# Mutational analysis of a nanobody against a bacterial Pleckstrin homology domain

The target was a bacterial Pleckstrin homology domain-containing protein from Bacillales.

Target sequence: MNWIAVQPYYKINRVVDGIEQRTEEQRRKMYLYEDRIVTKYRVFPLGQVFDLSYRTIGGEGGFLYLHTQQGVYSYTVKEDPRTFIEAFKQL

Starting nanobody, numbered sequentially along the chain: QVQLVESGGGLVQPGGSLRLSCAASGFTNVFDDFDAVGWFRQAPGQGLEAVAAINTNVGITYYADSVKGRFTISRDNSKNTLYLQMNSLRAEDTAVYYCAAAYEFGWGGGSGYDYWGQGTLVTVSS

Structure prediction before any mutation:
């Protein structure tokens, strides 16, 4: 399997258990292939992906948006996604 | 496959309480991985209404105005279960209640939820 680019993204889960509050974080990876983008739970054929964009939240982190035929999917990122976005746009 | 099954519906008097449960099957930590989980309802002759939802990726808990202060959405990750605690029930709360979930939630594409239960009937009547 030859991916072209990889973008880490994060699942954040705020757990409330009685009087306890904690935040749990899972690091996941999004992969760009020649014909698709693959996440832990989704496969987006590139023919159904219209654009990728991002917004920062003061600093490096933010949200990466996949604009697709099925809707806009938001992914929490900590590493700058511009290299991943540029790789997508060159396809 | 992932399946969602609601339970806890039934007949209750106005002012009463019910707790609905939604169990996910197929994986032990399915609710931990969902970005969005929620409850919807459909009264006879009405469209589907969002009642309450949790989206942990953006840190939002939603309640419809008609249920604020009366209903509480919660989840128990150790039991892989979503709850809707319904207090001070009224006749207009009569509906089939559905739970719904998405691992990676899509905004503006249909409802945004990928998995739906079959529903549980809640009847609020004297």

All structures and effects on binding described here were computational predictions, and none was measured.

## 1. V58I+Y103M

Following V58I+Y103M, the target was predicted to be bound better than by the starting nanobody. In CDR3, the flexible methionine rested against target Y41, as the tyrosine had, while CDR2 position 58 made no stable contact with either side chain. Elsewhere, binder E104 gained a salt bridge to target R28, binder D35 lost one to target K11, and binder D32 approached the like-charged target E24. Methionine may have let the neighbouring E104 settle more favourably, but the mutations were not separated. Both were carried forward, making this variant the reference, the best design so far.

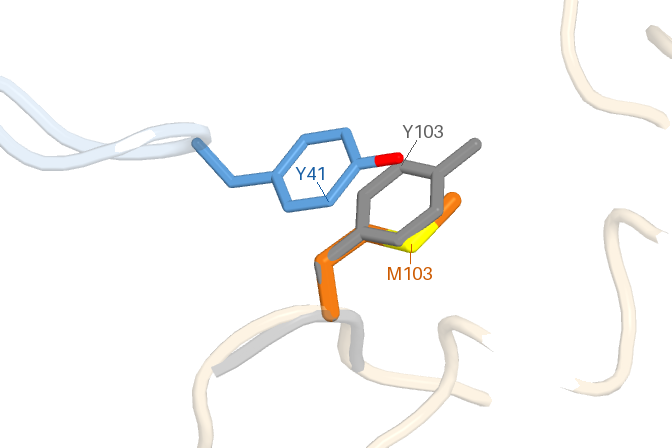
Y103M beside target Y41, with the old side chain in gray, the new one in orange and the target in blue. These views use one predicted model apiece and draw its polar contacts as dashes; some don't hold up in repeat predictions, and the text doesn't count them.

## 2. G108A+G112N

In the presence of G108A+G112N, predicted binding appeared greatly diminished relative to the reference. These CDR3 glycines had only grazed target G71 and R42, respectively, and the variant could not be placed reliably on the target. Glycine permits backbone angles that other residues resist, so either mutation might have distorted the loop.

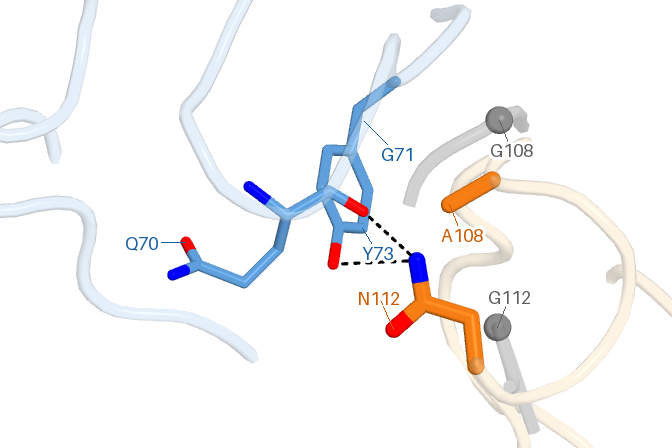
G108A and G112N with target Q70, G71 and Y73.

## 3. M103S+G106W

Computed affinity after M103S+G106W was sharply reduced. In the reference, M103 lay against target Y41 and G106 brushed target V72 and Y73, but the variant gave no dependable complex for comparison. Serine may have been too short to cover the tyrosine ring, or tryptophan too bulky to fit beside the target strand.

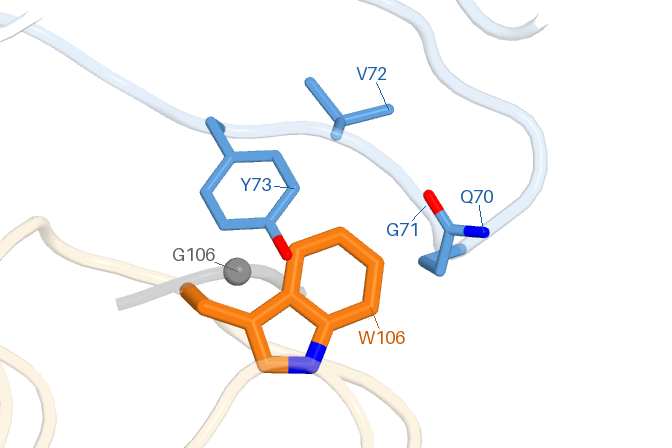
G106W with target Q70, G71, V72 and Y73.

## 4. M103L

Following M103L, the target was expected to be bound far more weakly than by the reference. Leucine still lay against target Y41, and binder T56 and N57 even gained backbone hydrogen bonds to target R14. The contacts therefore did not explain the loss, although a branched side chain may have fitted less well than the linear methionine.

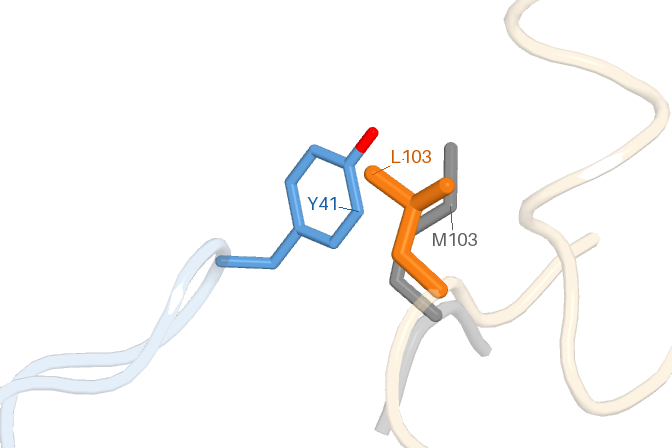
M103L beside target Y41.

## 5. D32N+G109N

With D32N+G109N present, modelled binding appeared much weaker. In CDR1, N32 removed the charge near target E24 and traded a backbone hydrogen bond to target N13 for packing. In CDR3, N109 formed a backbone hydrogen bond with target Q70, which glycine had only skimmed. Despite further new contacts, binder D33 lost its hydrogen bond to target Q26 and its salt bridges to target R28 and K40. These losses plausibly outweighed the gains.

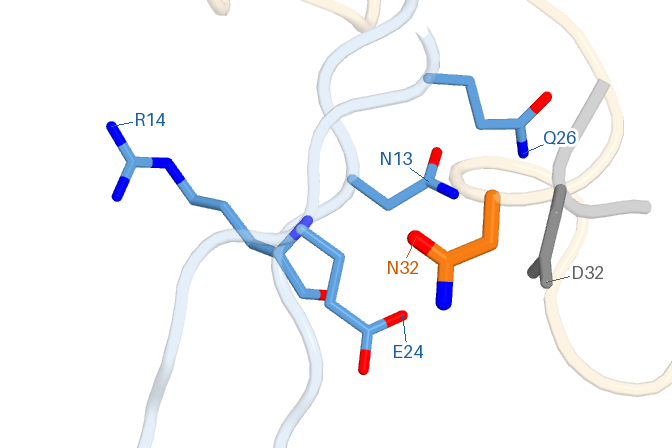
D32N with target N13, R14, E24 and Q26.

## 6. F105W

Predicted affinity after F105W fell steeply. This CDR3 phenylalanine had lightly touched target V72, Y73 and S74, and tryptophan kept only marginal contact with Y73 and S74. Salt bridges from binder D33 to target K40 and from binder E104 to target R28 disappeared, suggesting that the new ring disturbed the charged contacts without adding useful packing.

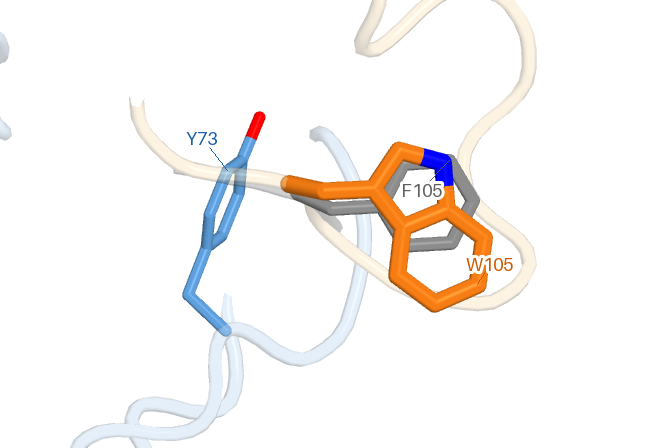
F105W beside target Y73.

## 7. D33N

Following D33N, the nanobody was predicted to bind less well than the reference. In CDR1, the amide kept hydrogen bonds to target Q26 and Y41 and formed one to target R28, but the salt bridges to R28 and K40 and the packing against Y41 were gone. Binder E104 also lost its bridge to R28. Because asparagine is close to aspartate in size, the result suggested that this basic patch favoured the negative charge itself.

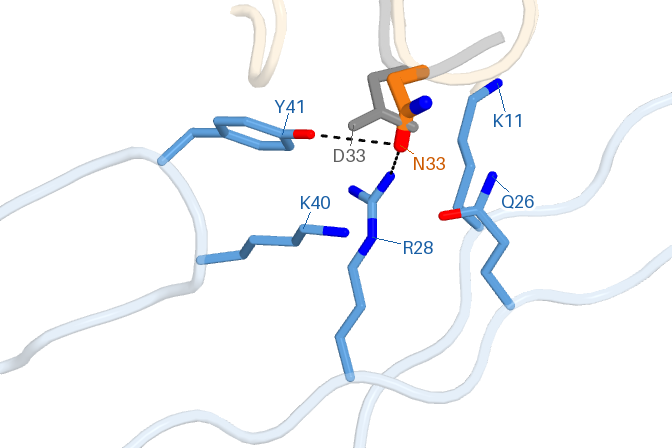
D33N with target K11, Q26, R28, K40 and Y41.

## 8. N57D

In the presence of N57D, computed binding appeared severely diminished. This CDR2 asparagine had made only glancing contact with target K11, I12 and S74, and the variant's position on the target was uncertain. The nearby lysine did not make an acid favourable, possibly because the carboxylate had to shed water without forming a good ion pair.

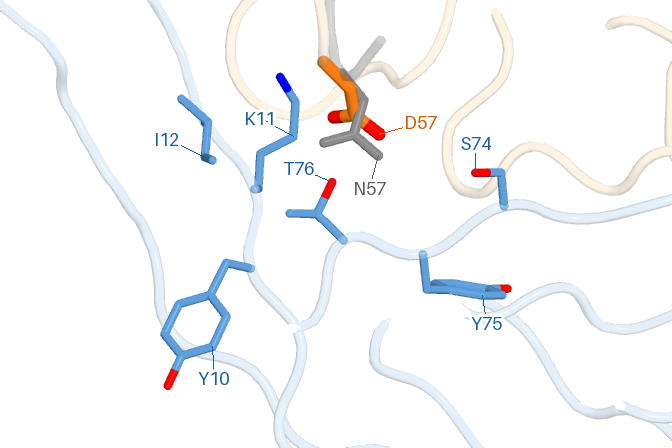
N57D, laid onto the earlier design's pose, with target Y10, K11, I12, S74, Y75 and T76.

## 9. D32L

Modelled affinity after D32L was greatly reduced. Leucine removed the like-charge pairing with target E24 and leaned on target N13 in place of the earlier backbone hydrogen bond. As in round 5, eliminating an apparent repulsion did not help. Aspartate may have supported a CDR1 conformation that allowed the hydrogen bond, although the contacts hardly accounted for so large a loss.

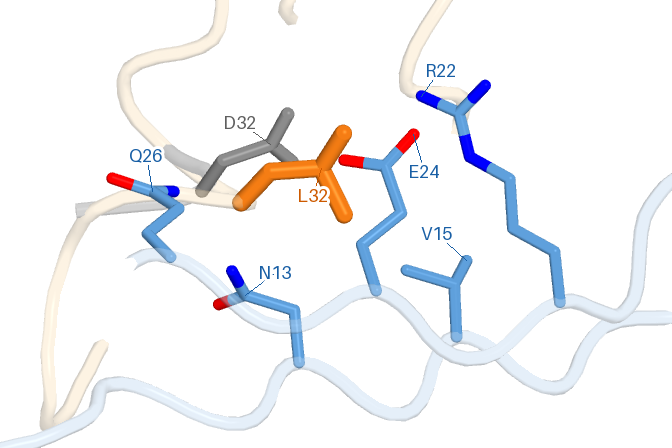
D32L with target N13, V15, R22, E24 and Q26.

## 10. N57Y

Following N57Y, the target was expected to be held far less well than by the reference. No trustworthy arrangement emerged to show what replaced the light contacts with target K11, I12 and S74. With both an acid and an aromatic ring disfavoured, binder position 57 seemed to prefer a small, neutral side chain.

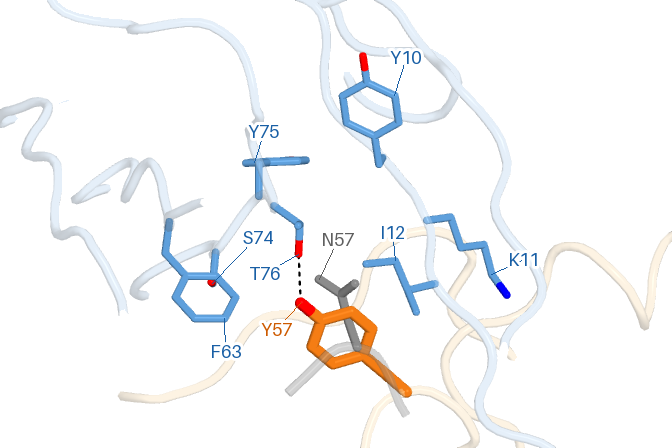
N57Y with target Y10, K11, I12, F63, S74, Y75 and T76.

## 11. F34L+M103Y

With F34L+M103Y present, predicted binding appeared diminished. Binder L34 preserved the CDR1 backbone hydrogen bond to target K11, and the restored Y103 still met target Y41. The surrounding changes of round 1 were reversed, including the salt bridge from binder E104 to target R28. This was consistent with methionine favouring that bridge, although F34L could also have contributed to the decline.

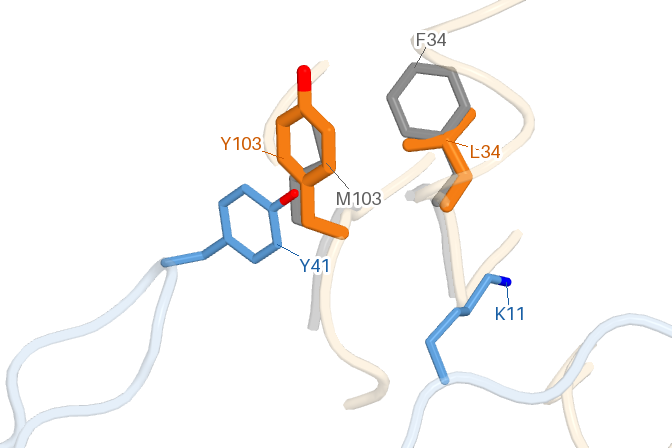
F34L and M103Y with target K11 and Y41.

## 12. T56M

Computed affinity after T56M improved. In CDR2, threonine's hydrogen bond to target K11 gave way to a backbone-to-backbone hydrogen bond with target R14. Binder D35 regained its salt bridge to K11, binder N57 settled against target I12, and framework R75 of the nanobody bonded to the R14 backbone. The benefit probably came from a closer alignment along this target strand, since the methionine side chain showed no packing of its own. T56M was retained in the new reference.

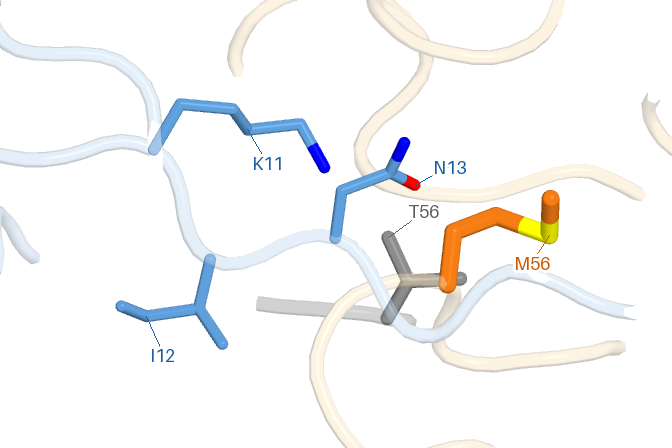
T56M with target K11, I12 and N13.

## 13. M56T+F105G

Following M56T+F105G, binding was predicted to be far poorer than for the new reference. The restored threonine lost the backbone bond to target R14 and scarcely reached target K11 and I12. Binder G105 formed a backbone bond with target S74, replacing phenylalanine's slight contacts with target V72 and Y73. The nanobody shifted, and although it gained contacts elsewhere, its D33 lost the bonds to target Q26 and R28. Removing the ring may have compounded the cost of undoing T56M.

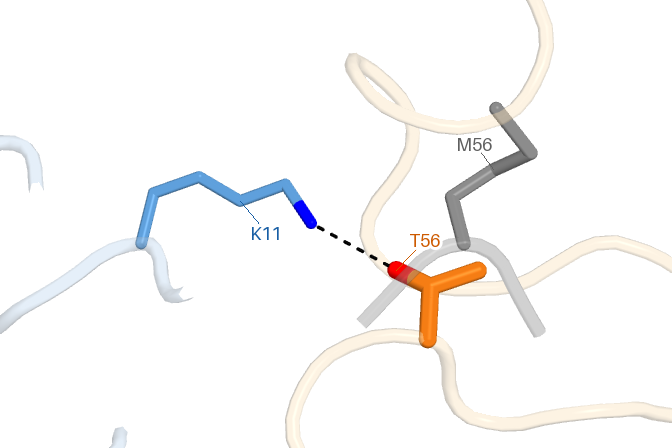
M56T beside target K11.

## 14. I58Y+G106Y

In the presence of I58Y+G106Y, modelled binding appeared greatly weakened. Binder I58 had just reached target R14, and binder G106 had skirted target V72 and Y73, but the variant had no well-defined binding mode. An aromatic residue at 106 again accompanied a large loss, as in round 3. This suggested limited room, though a second mutation was present each time.

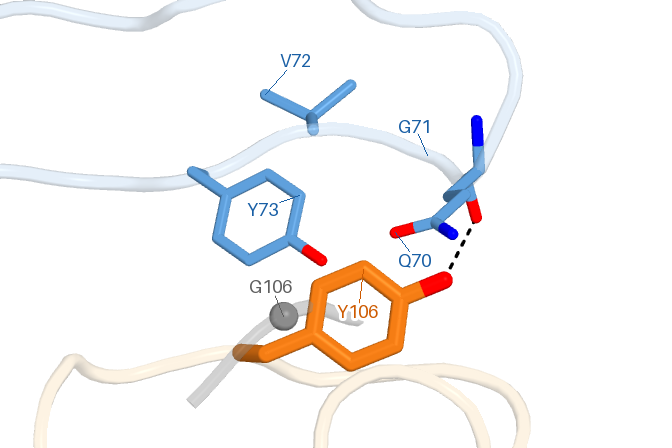
G106Y with target Q70, G71, V72 and Y73.

## 15. M103R

Predicted affinity after M103R dropped sharply. Methionine had provided nonpolar contact with target Y41, and no reliable complex was obtained with arginine. A positive charge was probably ill suited to a site near the basic target residues R28, K40 and R42.

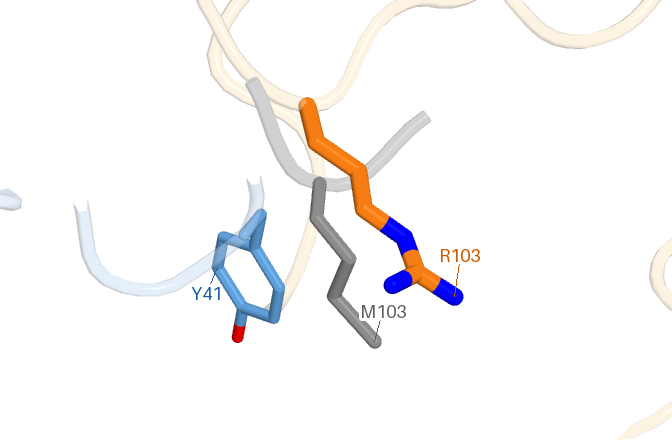
M103R beside target Y41.

## 16. D33Y+G112I

Following D33Y+G112I, the target was expected to be bound about as well as by the reference. Binder Y33 rested on target Q26, giving up aspartate's hydrogen bonds and salt bridges, while binder I112 made a backbone hydrogen bond to target R42, which glycine had only brushed. The nanobody moved, losing CDR2 contacts with target I12 and R14, but its S111 engaged target Q70 and its E104 packed against target Y9. These CDR3 gains may have offset the losses. Neither mutation was carried forward.

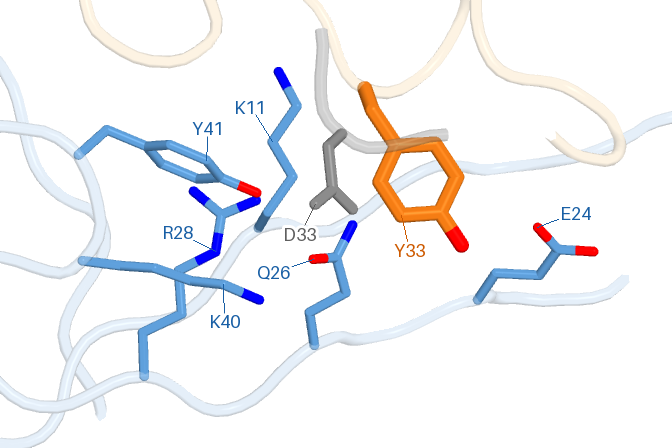
D33Y with target K11, E24, Q26, R28, K40 and Y41.

## Final design and target preferences

The best design, from round 12, carried T56M+V58I+Y103M. It was predicted to bind far better than the starting nanobody, with moderate confidence in the modelled interface.

Final sequence: QVQLVESGGGLVQPGGSLRLSCAASGFTNVFDDFDAVGWFRQAPGQGLEAVAAINMNIGITYYADSVKGRFTISRDNSKNTLYLQMNSLRAEDTAVYYCAAAMEFGWGGGSGYDYWGQGTLVTVSS

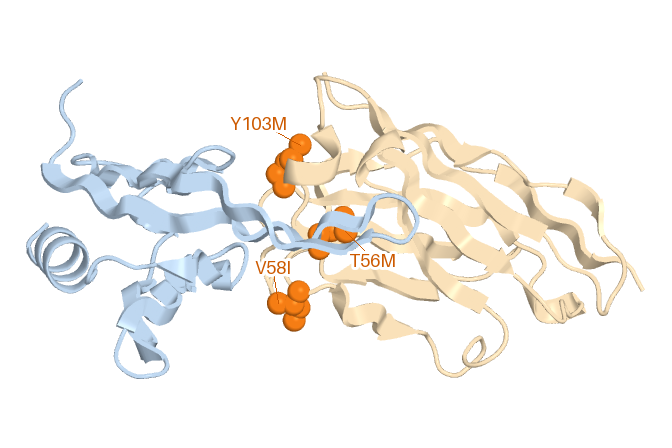
The final complex, with the target in pale blue, the nanobody in pale orange and side chains that differ from the start as orange spheres.

The predictions favoured acidic residues facing the basic surface around target Y41. Binder D33 paired with target R28 and K40, and binder D114 with target R42, while binder E104 bridged to R28 and hydrogen-bonded to target Y9, T39 and Y75. Of these acids only D33 was varied: neutralising it was costly, although tyrosine was tolerated alongside G112I in a shifted complex. Against Y41 itself, the flexible, nonpolar methionine was preferred at binder position 103, and leucine and arginine were strongly disfavoured.

Backbone hydrogen bonds carried much of the remaining interface, linking binder F34, M56, N77 and W107 to target K11, R14, V16 and V72, respectively. Within the binder, the predictions favoured methionine over threonine at 56, the neutral amide at 57, phenylalanine at 105 and aspartate at 32, despite its acidic neighbour on the target. They argued against G108A+G112N and, less directly, against bulky rings at 106. Lightly contacting loop positions were thus poor places to assume spare room, and new contacts brought no predicted gain when they displaced the salt bridges of D33.